# Reading an antibody interface on 4a-hydroxytetrahydrobiopterin dehydratase

The surface covered by this antibody Fv spans several strands, nearby loops and a helix of 4a-hydroxytetrahydrobiopterin dehydratase from Pseudomonadota. It offers aromatic side chains for packing, flanked by positively charged arginines and a lysine.

Target sequence: MAIEKLNQIEVDGWECRKLPPQLTRRFDFGSYSQTRSFLDDLADLSEAIGNYPNLHFAKEFVTVTISAADDGPLQESEVEFATQVNDLAAKYS

Starting antibody: VH: EVQLVQSGAEVKKPGESLKISCKGSGYTDTFYGFGWVRQMPGKGLEWMGIIFIEWDFARYSPSFQGQVTISADKSITTAYLQWSSLKASDTAMYYCARTDEELPWTLQYWGQGTLVTVSS VL: DIVMTQTPLSSPVTLGQPASISCRSSQSLDLIDLGNLLSWLQQRPGQPPRLLIYKASNRFSGVPDRFSGSGAGTDFTLKISRVEAEDVGVYYCMQNIQIPLTFGGGTKVEIK

A model of the two together, with the target as the first chain:
């Protein structure tokens, strides 16, 4: 059963977009080393989950965008993924 | 100066393998991505994929997934594009392009191109 | 995949006159922290592409100020205020918001 009310999705720090449905958040880091470590951790999490977010990054930030398959409606798994990404980022800030 | 120098033109037969290269210079770190772009004769541009050499991590356009391999050698700041079995339809100009420091999907600097000709 | 549609296909222009190229995307290119992730490329005859404009409106280093980009969301425009002989070539828009990166079909600018 898919979640049909996207305007009711709240994940701490994430913006919910509608066209297409996506969760996006920018994470800032104090150094290139922290940014690199976060990206490595995120790659491991993405592989474990099987969801590969779109990334925009530089030496001291990463903007993460999570989508459902084929740009479909966001489901509980995407919300859980975003929460896990928050936990990863918290290790470095 | 950021510069991208690609390997020379190739003339091959169908079924042969090929690996072409793109060597970057003029910068000190390897945080950037190297993208590959195909231009078939008389046609527009097609993004094939990208590699971020720090991670040896490649992402492909669905149109090229499984048809080519993108790899890198970090020690010499070189990206590669490789076919295991060339087809006549692979005849094209192949460009490499390096991403921006803060916008990893922006193709800022372009190599001179490698012309690949595949014919019997 | 995000579809990029360019018009016109060909833009013959009298030397010294303006040219205007349109690019439309099938999805918004506006990313909340980074703005509109749309690039314009120029490919002169026999040369590799080169970056002219990034983030819809920012000129890349060394690009003359007669080139300007504008637009947001799904509709973007490249303008050349006064076309010079060296501006002959094919111009491409490209979205940079998500992979696979996709290009418009190109617009050939030529002197008539």
């Amino acid at each position: 059963m898919a979640i049909e009310k996207l305007n009711q999705i709240e994940v701490d720090g994430w913006e919910c977009r509608k066209l297409p449905p996506q969760l996006t958040r920018r994470f800032d880091f104090g150094s290139y080393s922290q940014t690199r470590s976060f990206l490595d951790d995120l790659a491991d999490l993405s592989e474990a989950i099987g969801n590969y977010p779109n990334l925009h990054f530089a030496k001291e930030f990463v903007t993460v965008t999570i989508s459902a398959a084929d740009d479909g409606p966001l489901q509980e798994s995407e919300v859980e993924f975003a929460t896990q990404v928050n936990d990863l980022a918290a290790k470095y800030s | 100066e950021v510069q991208l120098v690609q390997s020379g033109a190739e003339v091959k037969k169908p079924g042969e393998s090929l690996k072409i290269s793109c060597k970057g210079s003029g910068y000190t770190d390897t945080f950037y991505g190297f993208g590959w772009v195909r231009q078939m004769p008389g046609k527009g541009l097609e993004w094939m994929g990208i590699i971020f050499i720090e991670w040896d991590f490649a992402r492909y356009s669905p149109s090229f997934q499984g048809q080519v391999t993108i790899s890198a050698d970090k020690s010499i700041t070189t990206a590669y594009l490789q076919w295991s079995s060339l087809k006549a339809s692979d005849t094209a100009m192949y460009y490499c392009a390096r991403t921006d420091e803060e916008l990893p999907w922006t193709l800022q600097y372009w190599g001179q191109g490698t012309l690949v000709t595949v014919s019997s | 995949d995000i579809v990029m549609t360019q018009t016109p296909l060909s833009s013959p222009v009298t030397l010294g006159q303006p040219a205007s190229i349109s690019c439309r995307s099938s999805q918004s290119l506006d990313l909340i922290d980074l703005g509109n992730l749309l690039s314009w490329l120029q490919q002169r005859p026999g040369q590799p592409p080169r970056l002219l404009i990034y983030k819809a409106s920012n000129r890349f280093s060394g690009v003359p100020d007669r080139f300007s980009g504008s637009g947001a969301g799904t509709d973007f425009t490249l303008k050349i205020s006064r076309v010079e002989a060296e501006d002959v070539g094919v111009y491409y828009c490209m979205q940079n918001i998500q992979i696979p990166l996709t290009f418009g079909g190109g617009t050939k600018v030529e002197i008539k």

Every structure here, like every gain, loss or lack of effect, is a computed estimate and not a measurement. Antibody residues are marked heavy or light and numbered sequentially along each chain. Each mutant is made from the running best, initially the starting antibody, and compared with it.

## The loops facing the target's strands

Light D33, in CDR-L1, rests against target R26. Statement: light D33Y would impair recognition of the target. True?

Result: True, predicted recognition is impaired, and the change is dropped. The mutant cannot be placed reliably on the target, so a preference for a small acid beside the arginine is only an inference.

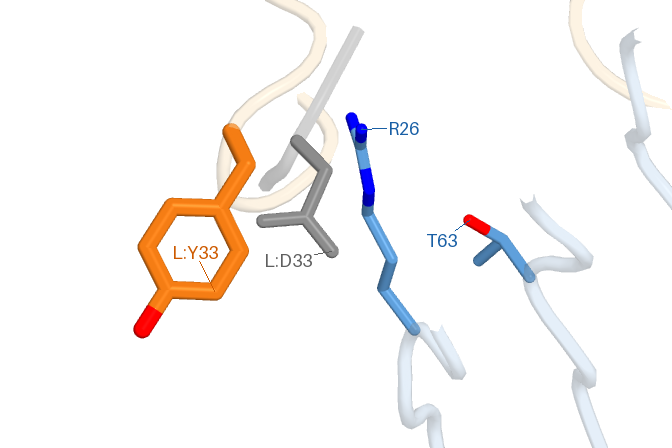
Light D33Y near target R26 and T63, with the old side chain gray, the new one orange and target residues blue. Only one of the repeated predictions is pictured each time, with dashes for its possible hydrogen bonds; the text follows the consensus of the predictions, so the two can differ.

Heavy W105, in CDR-H3, lies against target H56 and hydrogen-bonds to the backbone of target L55. Is heavy W105H likely to be harmful to binding?

Result: No, it is predicted to be neutral, and the running best stands. The antibody shifts, and histidine touches target H56 and F57 while bonding to the latter's backbone. The new contacts may simply offset the lost ones.

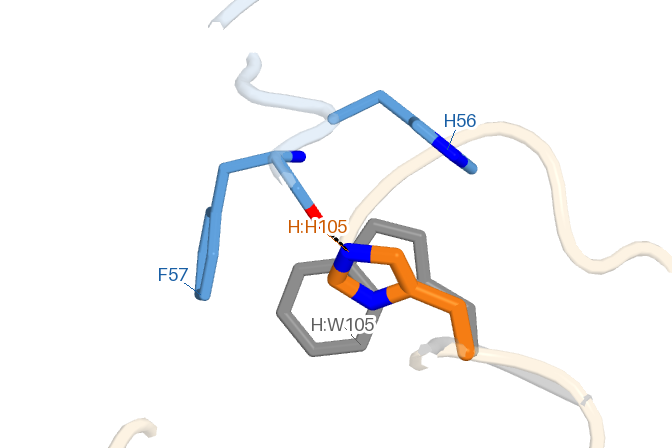
Heavy W105H beside target H56 and F57, with the old antibody laid onto the new pose.

Heavy F52, in CDR-H2, meets target F57. Does heavy F52T favour binding or disfavour it?

Result: It strongly disfavours predicted binding, so phenylalanine stays. No dependable bound arrangement emerges. Threonine is probably too short and polar to replace a contact between aromatic residues.

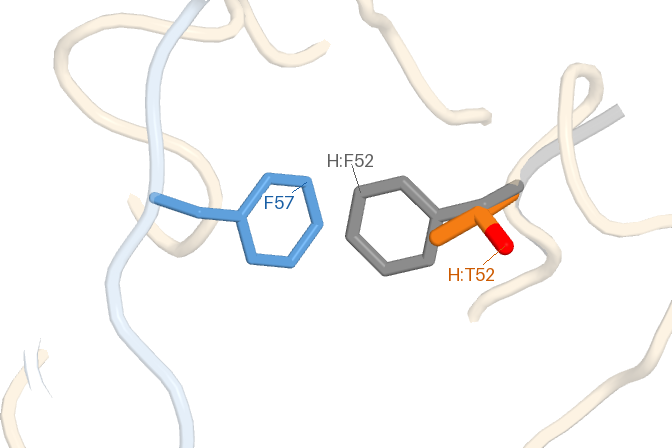
Heavy F52T near target F57, with the mutant laid onto the earlier pose.

## The heavy chain around the target's helix and F57

Heavy E54, in CDR-H2, makes a salt bridge and a backbone hydrogen bond with target R36. Statement: heavy E54Q would impair recognition of the target. True?

Result: Not true; modelled recognition improves, and this becomes the running best. Glutamine holds no steady contact, but heavy T30 now bonds to target K59, heavy F57 reaches target R36, and heavy P104 moves from target H56 and F57 to A58. Removing the charge may let the loops settle more favourably.

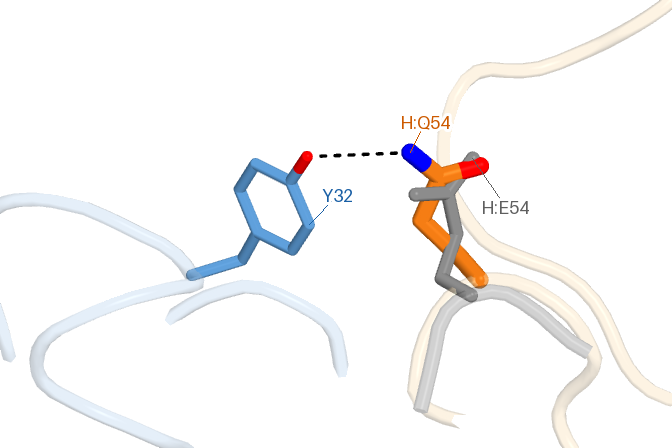
Heavy E54Q near target Y32, with the old antibody laid onto the new pose.

Heavy F57, also in CDR-H2, leans on target R36 and the target's own F57. Is heavy F57T likely to be harmful to binding?

Result: Yes, harm is predicted, and the change is discarded. Threonine only grazes target R36, while heavy W55 loses its contact with target T35 and its backbone bond to R36. The ring seems both to pack and to support its neighbour.

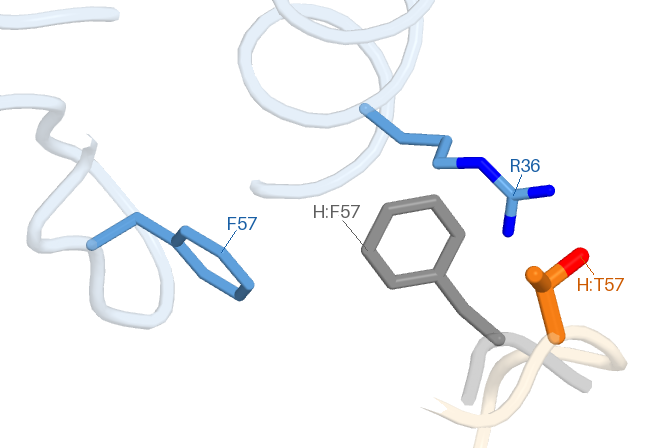
Heavy F57T beside target R36 and F57.

In the running best, heavy W105 touches target H56 and F57 and hydrogen-bonds to the latter's backbone. Does heavy W105F favour binding or disfavour it?

Result: It favours computed binding and is carried forward. Phenylalanine keeps both packing partners without the hydrogen bond. Elsewhere, light D33 gains a salt bridge with target R26, and light Q98 meets target N54. A compact, nonpolar ring apparently fits this spot better.

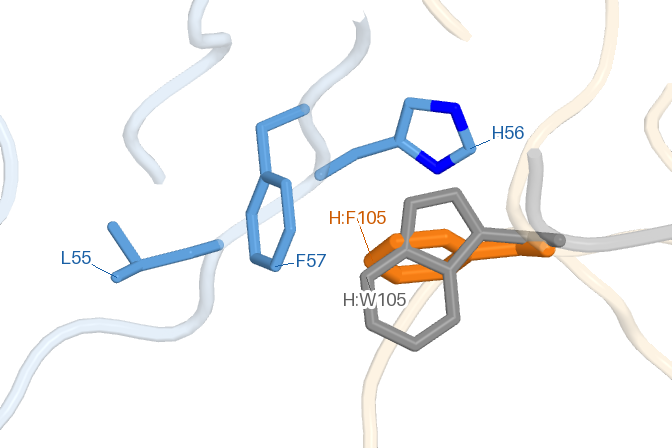
Heavy W105F beside target L55, H56 and F57.

## The charged flanks and the aromatic centre

Light D33 now both touches target R26 and forms a salt bridge with it. Statement: light D33Y would impair recognition in this setting. True?

Result: True, predicted recognition is severely impaired, and aspartate remains. Again the bound position is uncertain. Tyrosine cannot supply the salt bridge, which may explain the larger penalty here.

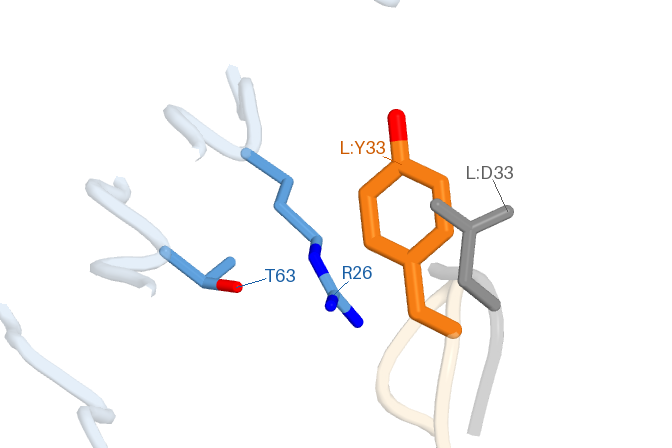
Light D33Y near target R26 and T63.

Heavy Q54 skims target Y32, while heavy W55 spreads across target Y32, T35, R36, L39 and F57. Light I99, in CDR-L3, just reaches target N54 and L55. Is heavy Q54E + heavy W55I + light I99L likely to be harmful to binding?

Result: Yes, weaker binding is expected, and none is kept. Glutamate rests on target Y32 and leucine remains marginal, while isoleucine retains only target Y32 and R36. Lost tryptophan coverage is a plausible cause, though the changes are not separated.

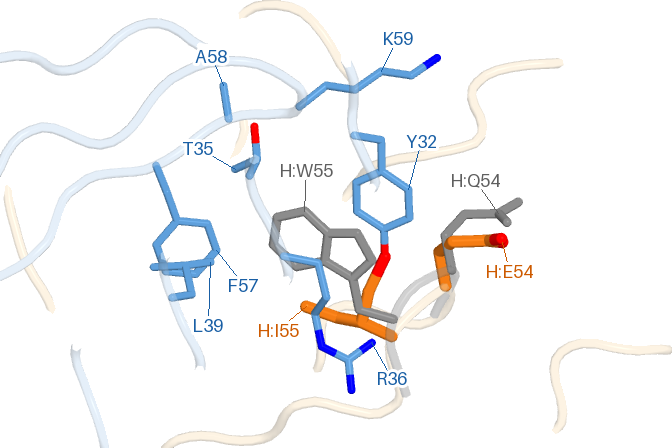
Heavy Q54E + W55I with target Y32, T35, R36, L39 and F57.

Heavy F31, in CDR-H1, touches target A58 and K59. In CDR-H3, heavy E101 pairs with the charge of target K59, and heavy F105 sits against target H56 and F57. Does heavy F31L + E101N + F105Y favour binding or disfavour it?

Result: It greatly disfavours modelled binding and is set aside. The antibody shifts: leucine meets target R36, L39 and F57, asparagine meets target F57, and tyrosine touches target N54 and H56 while bonding to the L55 backbone. Losing the hold on target K59 may contribute.

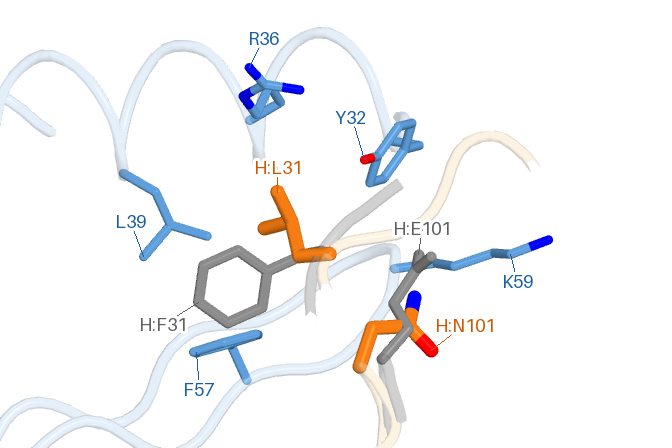
Heavy F31L + E101N near target R36, L39, F57 and K59, with the old antibody laid onto the new pose.

Light L34, in CDR-L1, lies against target F61. Statement: light L34E would impair recognition of the target. True?

Result: Not true; predicted recognition stays steady, and the running best is unchanged. Glutamate keeps the contact with target F61 and forms a salt bridge with target R26, but light D33 loses its own. One bridge seems to replace the other.

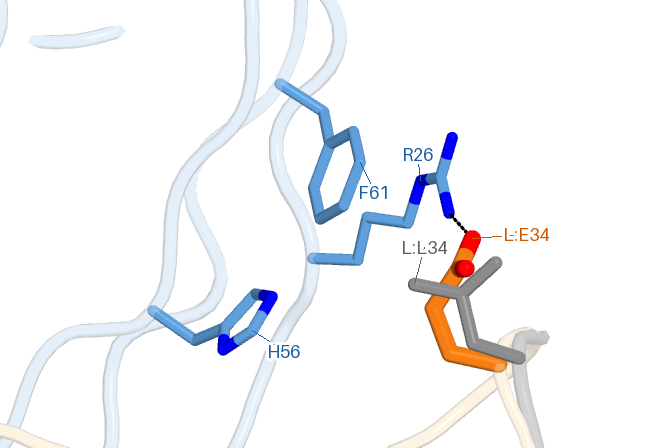
Light L34E beside target R26, H56 and F61.

Light L34 still touches target F61. In CDR-L3, light N96 makes a backbone hydrogen bond to target H56, and light I99 brushes target N54 and L55. Is light L34E + N96D + I99L likely to be harmful to binding?

Result: No, a benefit is predicted, and all three enter the running best. Glutamate again takes over the bridge to target R26, aspartate only grazes target H56, and leucine stays peripheral. Light D30 gains a salt bridge with target R17. Added negative charge may suit this arginine-rich flank, but since light L34E alone is neutral, the gain appears to need at least one of its companions.

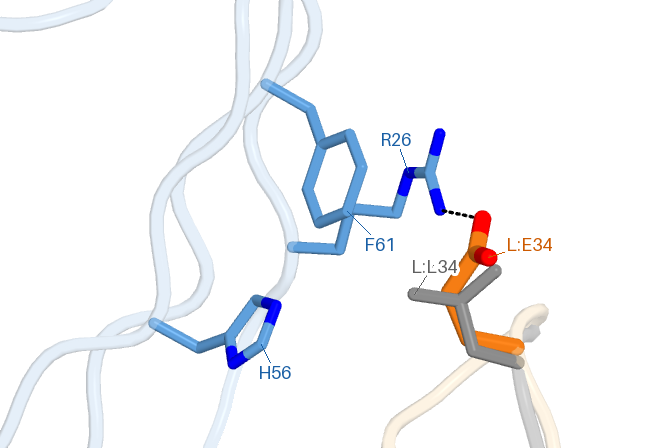
Light L34E, within the combined mutant, beside target R26, H56 and F61.

## Packing by the heavy loops

Heavy F31 rests on target A58 and K59. Does heavy F31A favour binding or disfavour it?

Result: Neither, the prediction suggests, and the change is not adopted. Alanine has no lasting contact and heavy T30 loses its bond to target K59, while light I32 gains a backbone bond to target R26. This ring appears dispensable.

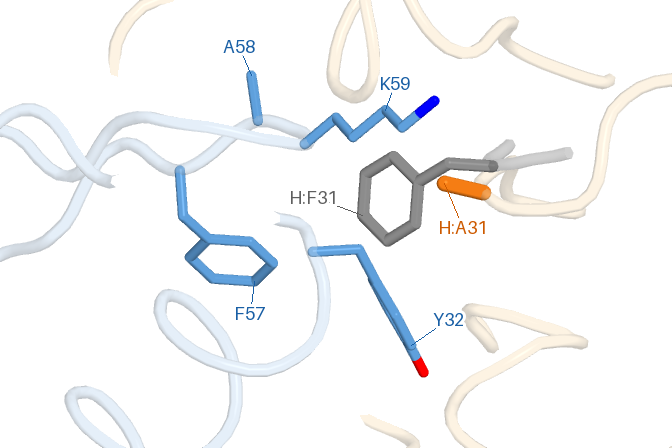
Heavy F31A near target Y32, F57, A58 and K59.

Heavy F52, W55 and F57 all touch target F57. The latter two also meet target R36, and the tryptophan extends over target Y32, T35 and L39. Statement: heavy F52Y + W55V + F57M would impair recognition of the target. True?

Result: True, computed recognition suffers, so the running best stands. Tyrosine keeps target F57, and methionine touches target R36, L39 and F57. Valine retains only target Y32 and the backbone bond to R36. Reduced coverage of the helix may matter, although no single change can be blamed.

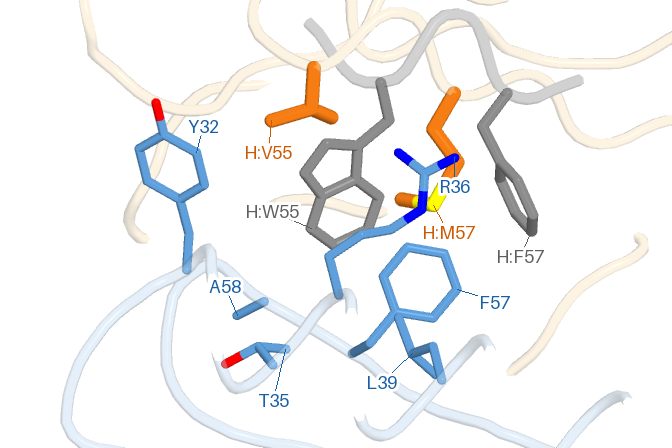
Heavy W55V + F57M with target Y32, T35, R36, L39 and F57.

Heavy F105 nestles against target H56 and F57. Is heavy F105Y likely to be harmful to binding?

Result: Yes, it is predicted to be harmful, and phenylalanine stays. Tyrosine keeps both partners and adds a hydrogen bond to the backbone of target L55, so the contacts do not explain the loss. Stripping water from the hydroxyl may cost more than the bond repays.

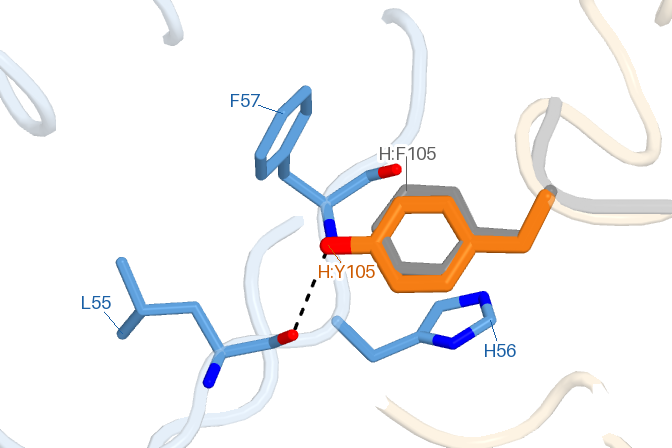
Heavy F105Y beside target L55, H56 and F57.

Heavy I53 and Q54 have no steady target partners, whereas heavy W55 covers the helix and target F57. Does heavy I53P + Q54E + W55I favour binding or disfavour it?

Result: Neither, it seems; predicted binding is about level, and the running best is retained. Proline makes no stable contact, and isoleucine touches target R36 and F57. Glutamate meets target Y32 and makes a salt bridge and backbone bond with target R36. Proline may shape the loop so that these make up for the missing tryptophan.

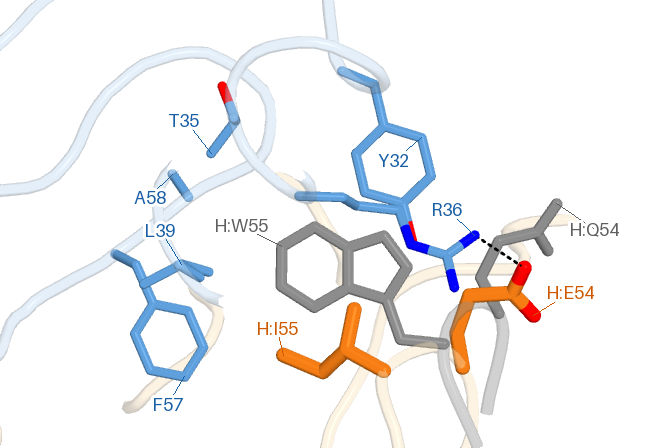
Heavy Q54E + W55I with target Y32, T35, R36, L39 and F57.

## Where the light loops and CDR-H3 cover the strands

Light D30 holds target R17 by a salt bridge and a backbone bond, light I32 lies along target T24, R25 and R26, and light I97 makes a backbone bond to target H56. Statement: light D30R + I32L + I97A would impair recognition of the target. True?

Result: True, recognition is expected to weaken, and the mutant is dropped. Arginine keeps the backbone bond but loses the bridge, leucine preserves the packing and adds target E15, and alanine scarcely reaches target H56. Like charges at target R17 and a looser hold on H56 could each contribute.

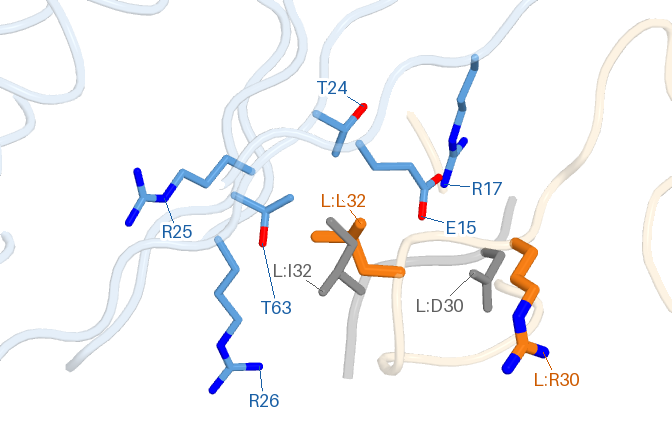
Light D30R + I32L with target E15, R17, T24, R25 and R26.

Heavy P104 touches target A58, light D33 touches target R26, and light I97 has its backbone bond to target H56. Is heavy P104H + light D33P + light I97L likely to be harmful to binding?

Result: Yes, the predicted harm is large, and none is kept. Histidine meets target A58 and F61 and leucine keeps the bond, but the new proline hardly reaches target R26. The bridge from light D30 to target R17 also goes. Removing one proline and adding another may distort both loops.

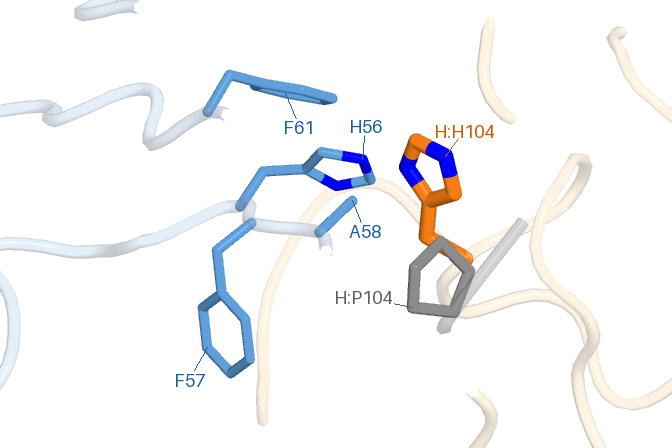
Heavy P104H near target H56, F57, A58 and F61.

Heavy F31 contacts target A58 and K59, heavy F105 contacts target H56 and F57, and light I32 spans target T24 to R26. Does heavy F31P + heavy F105H + light I32Q favour binding or disfavour it?

Result: It sharply disfavours predicted binding and is not retained. Proline touches target Y32 and K59, histidine keeps its position's partners and bonds to the backbone of target F57, and glutamine merely brushes target R26. Heavy T30 and E101 both release target K59. Losses on both flanks probably add up.

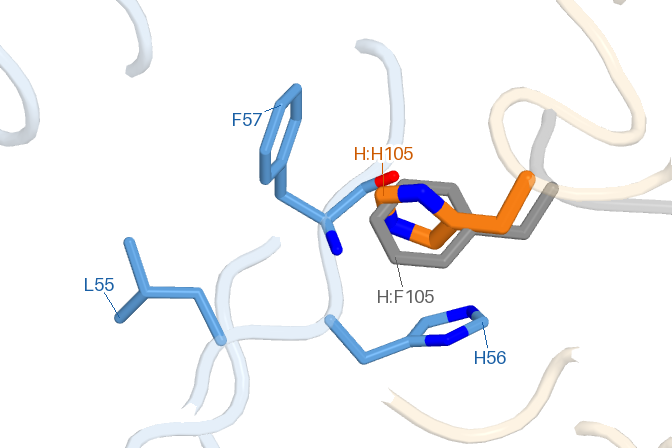
Heavy F105H beside target L55, H56 and F57.

## The whole interface

The overall best carries heavy E54Q + W105F and light L34E + N96D + I99L. Its predicted binding is far better than the starting antibody's, and its interface is modelled with confidence.

Its sequence: VH: EVQLVQSGAEVKKPGESLKISCKGSGYTDTFYGFGWVRQMPGKGLEWMGIIFIQWDFARYSPSFQGQVTISADKSITTAYLQWSSLKASDTAMYYCARTDEELPFTLQYWGQGTLVTVSS VL: DIVMTQTPLSSPVTLGQPASISCRSSQSLDLIDEGNLLSWLQQRPGQPPRLLIYKASNRFSGVPDRFSGSGAGTDFTLKISRVEAEDVGVYYCMQDIQLPLTFGGGTKVEIK

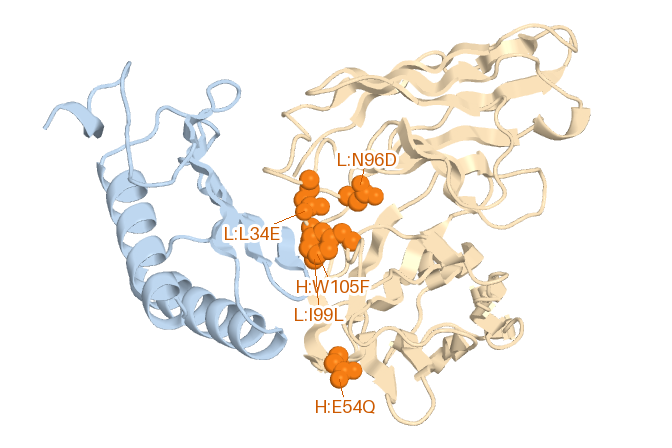
The whole complex, with the target pale blue, the antibody pale orange and side chains that differ from the start as orange spheres.

The predictions favour aromatic packing around target H56, F57 and the helix, carried by heavy F52, W55, F57 and F105. At heavy 105, phenylalanine is preferred to rings that can hydrogen-bond. Beside heavy W55, neutral glutamine at heavy 54 does better than glutamate, while heavy 31 needs no ring.

On the flanks, the favoured design sets acids against the target's bases: heavy E101 at target K59, light D30 at target R17, and light D33 and E34 at target R26, with light E34 paying off only alongside the CDR-L3 changes. It also keeps nonpolar light I32 on the strand and the backbone bond from light I97 to target H56.

The predictions argue against threonine at heavy 52 or 57 and tyrosine at light 33 or heavy 105. Less directly, the combined mutants caution against reversing the charge at light 30, loosening the hold on target K59, or shrinking heavy W55 without compensating contacts.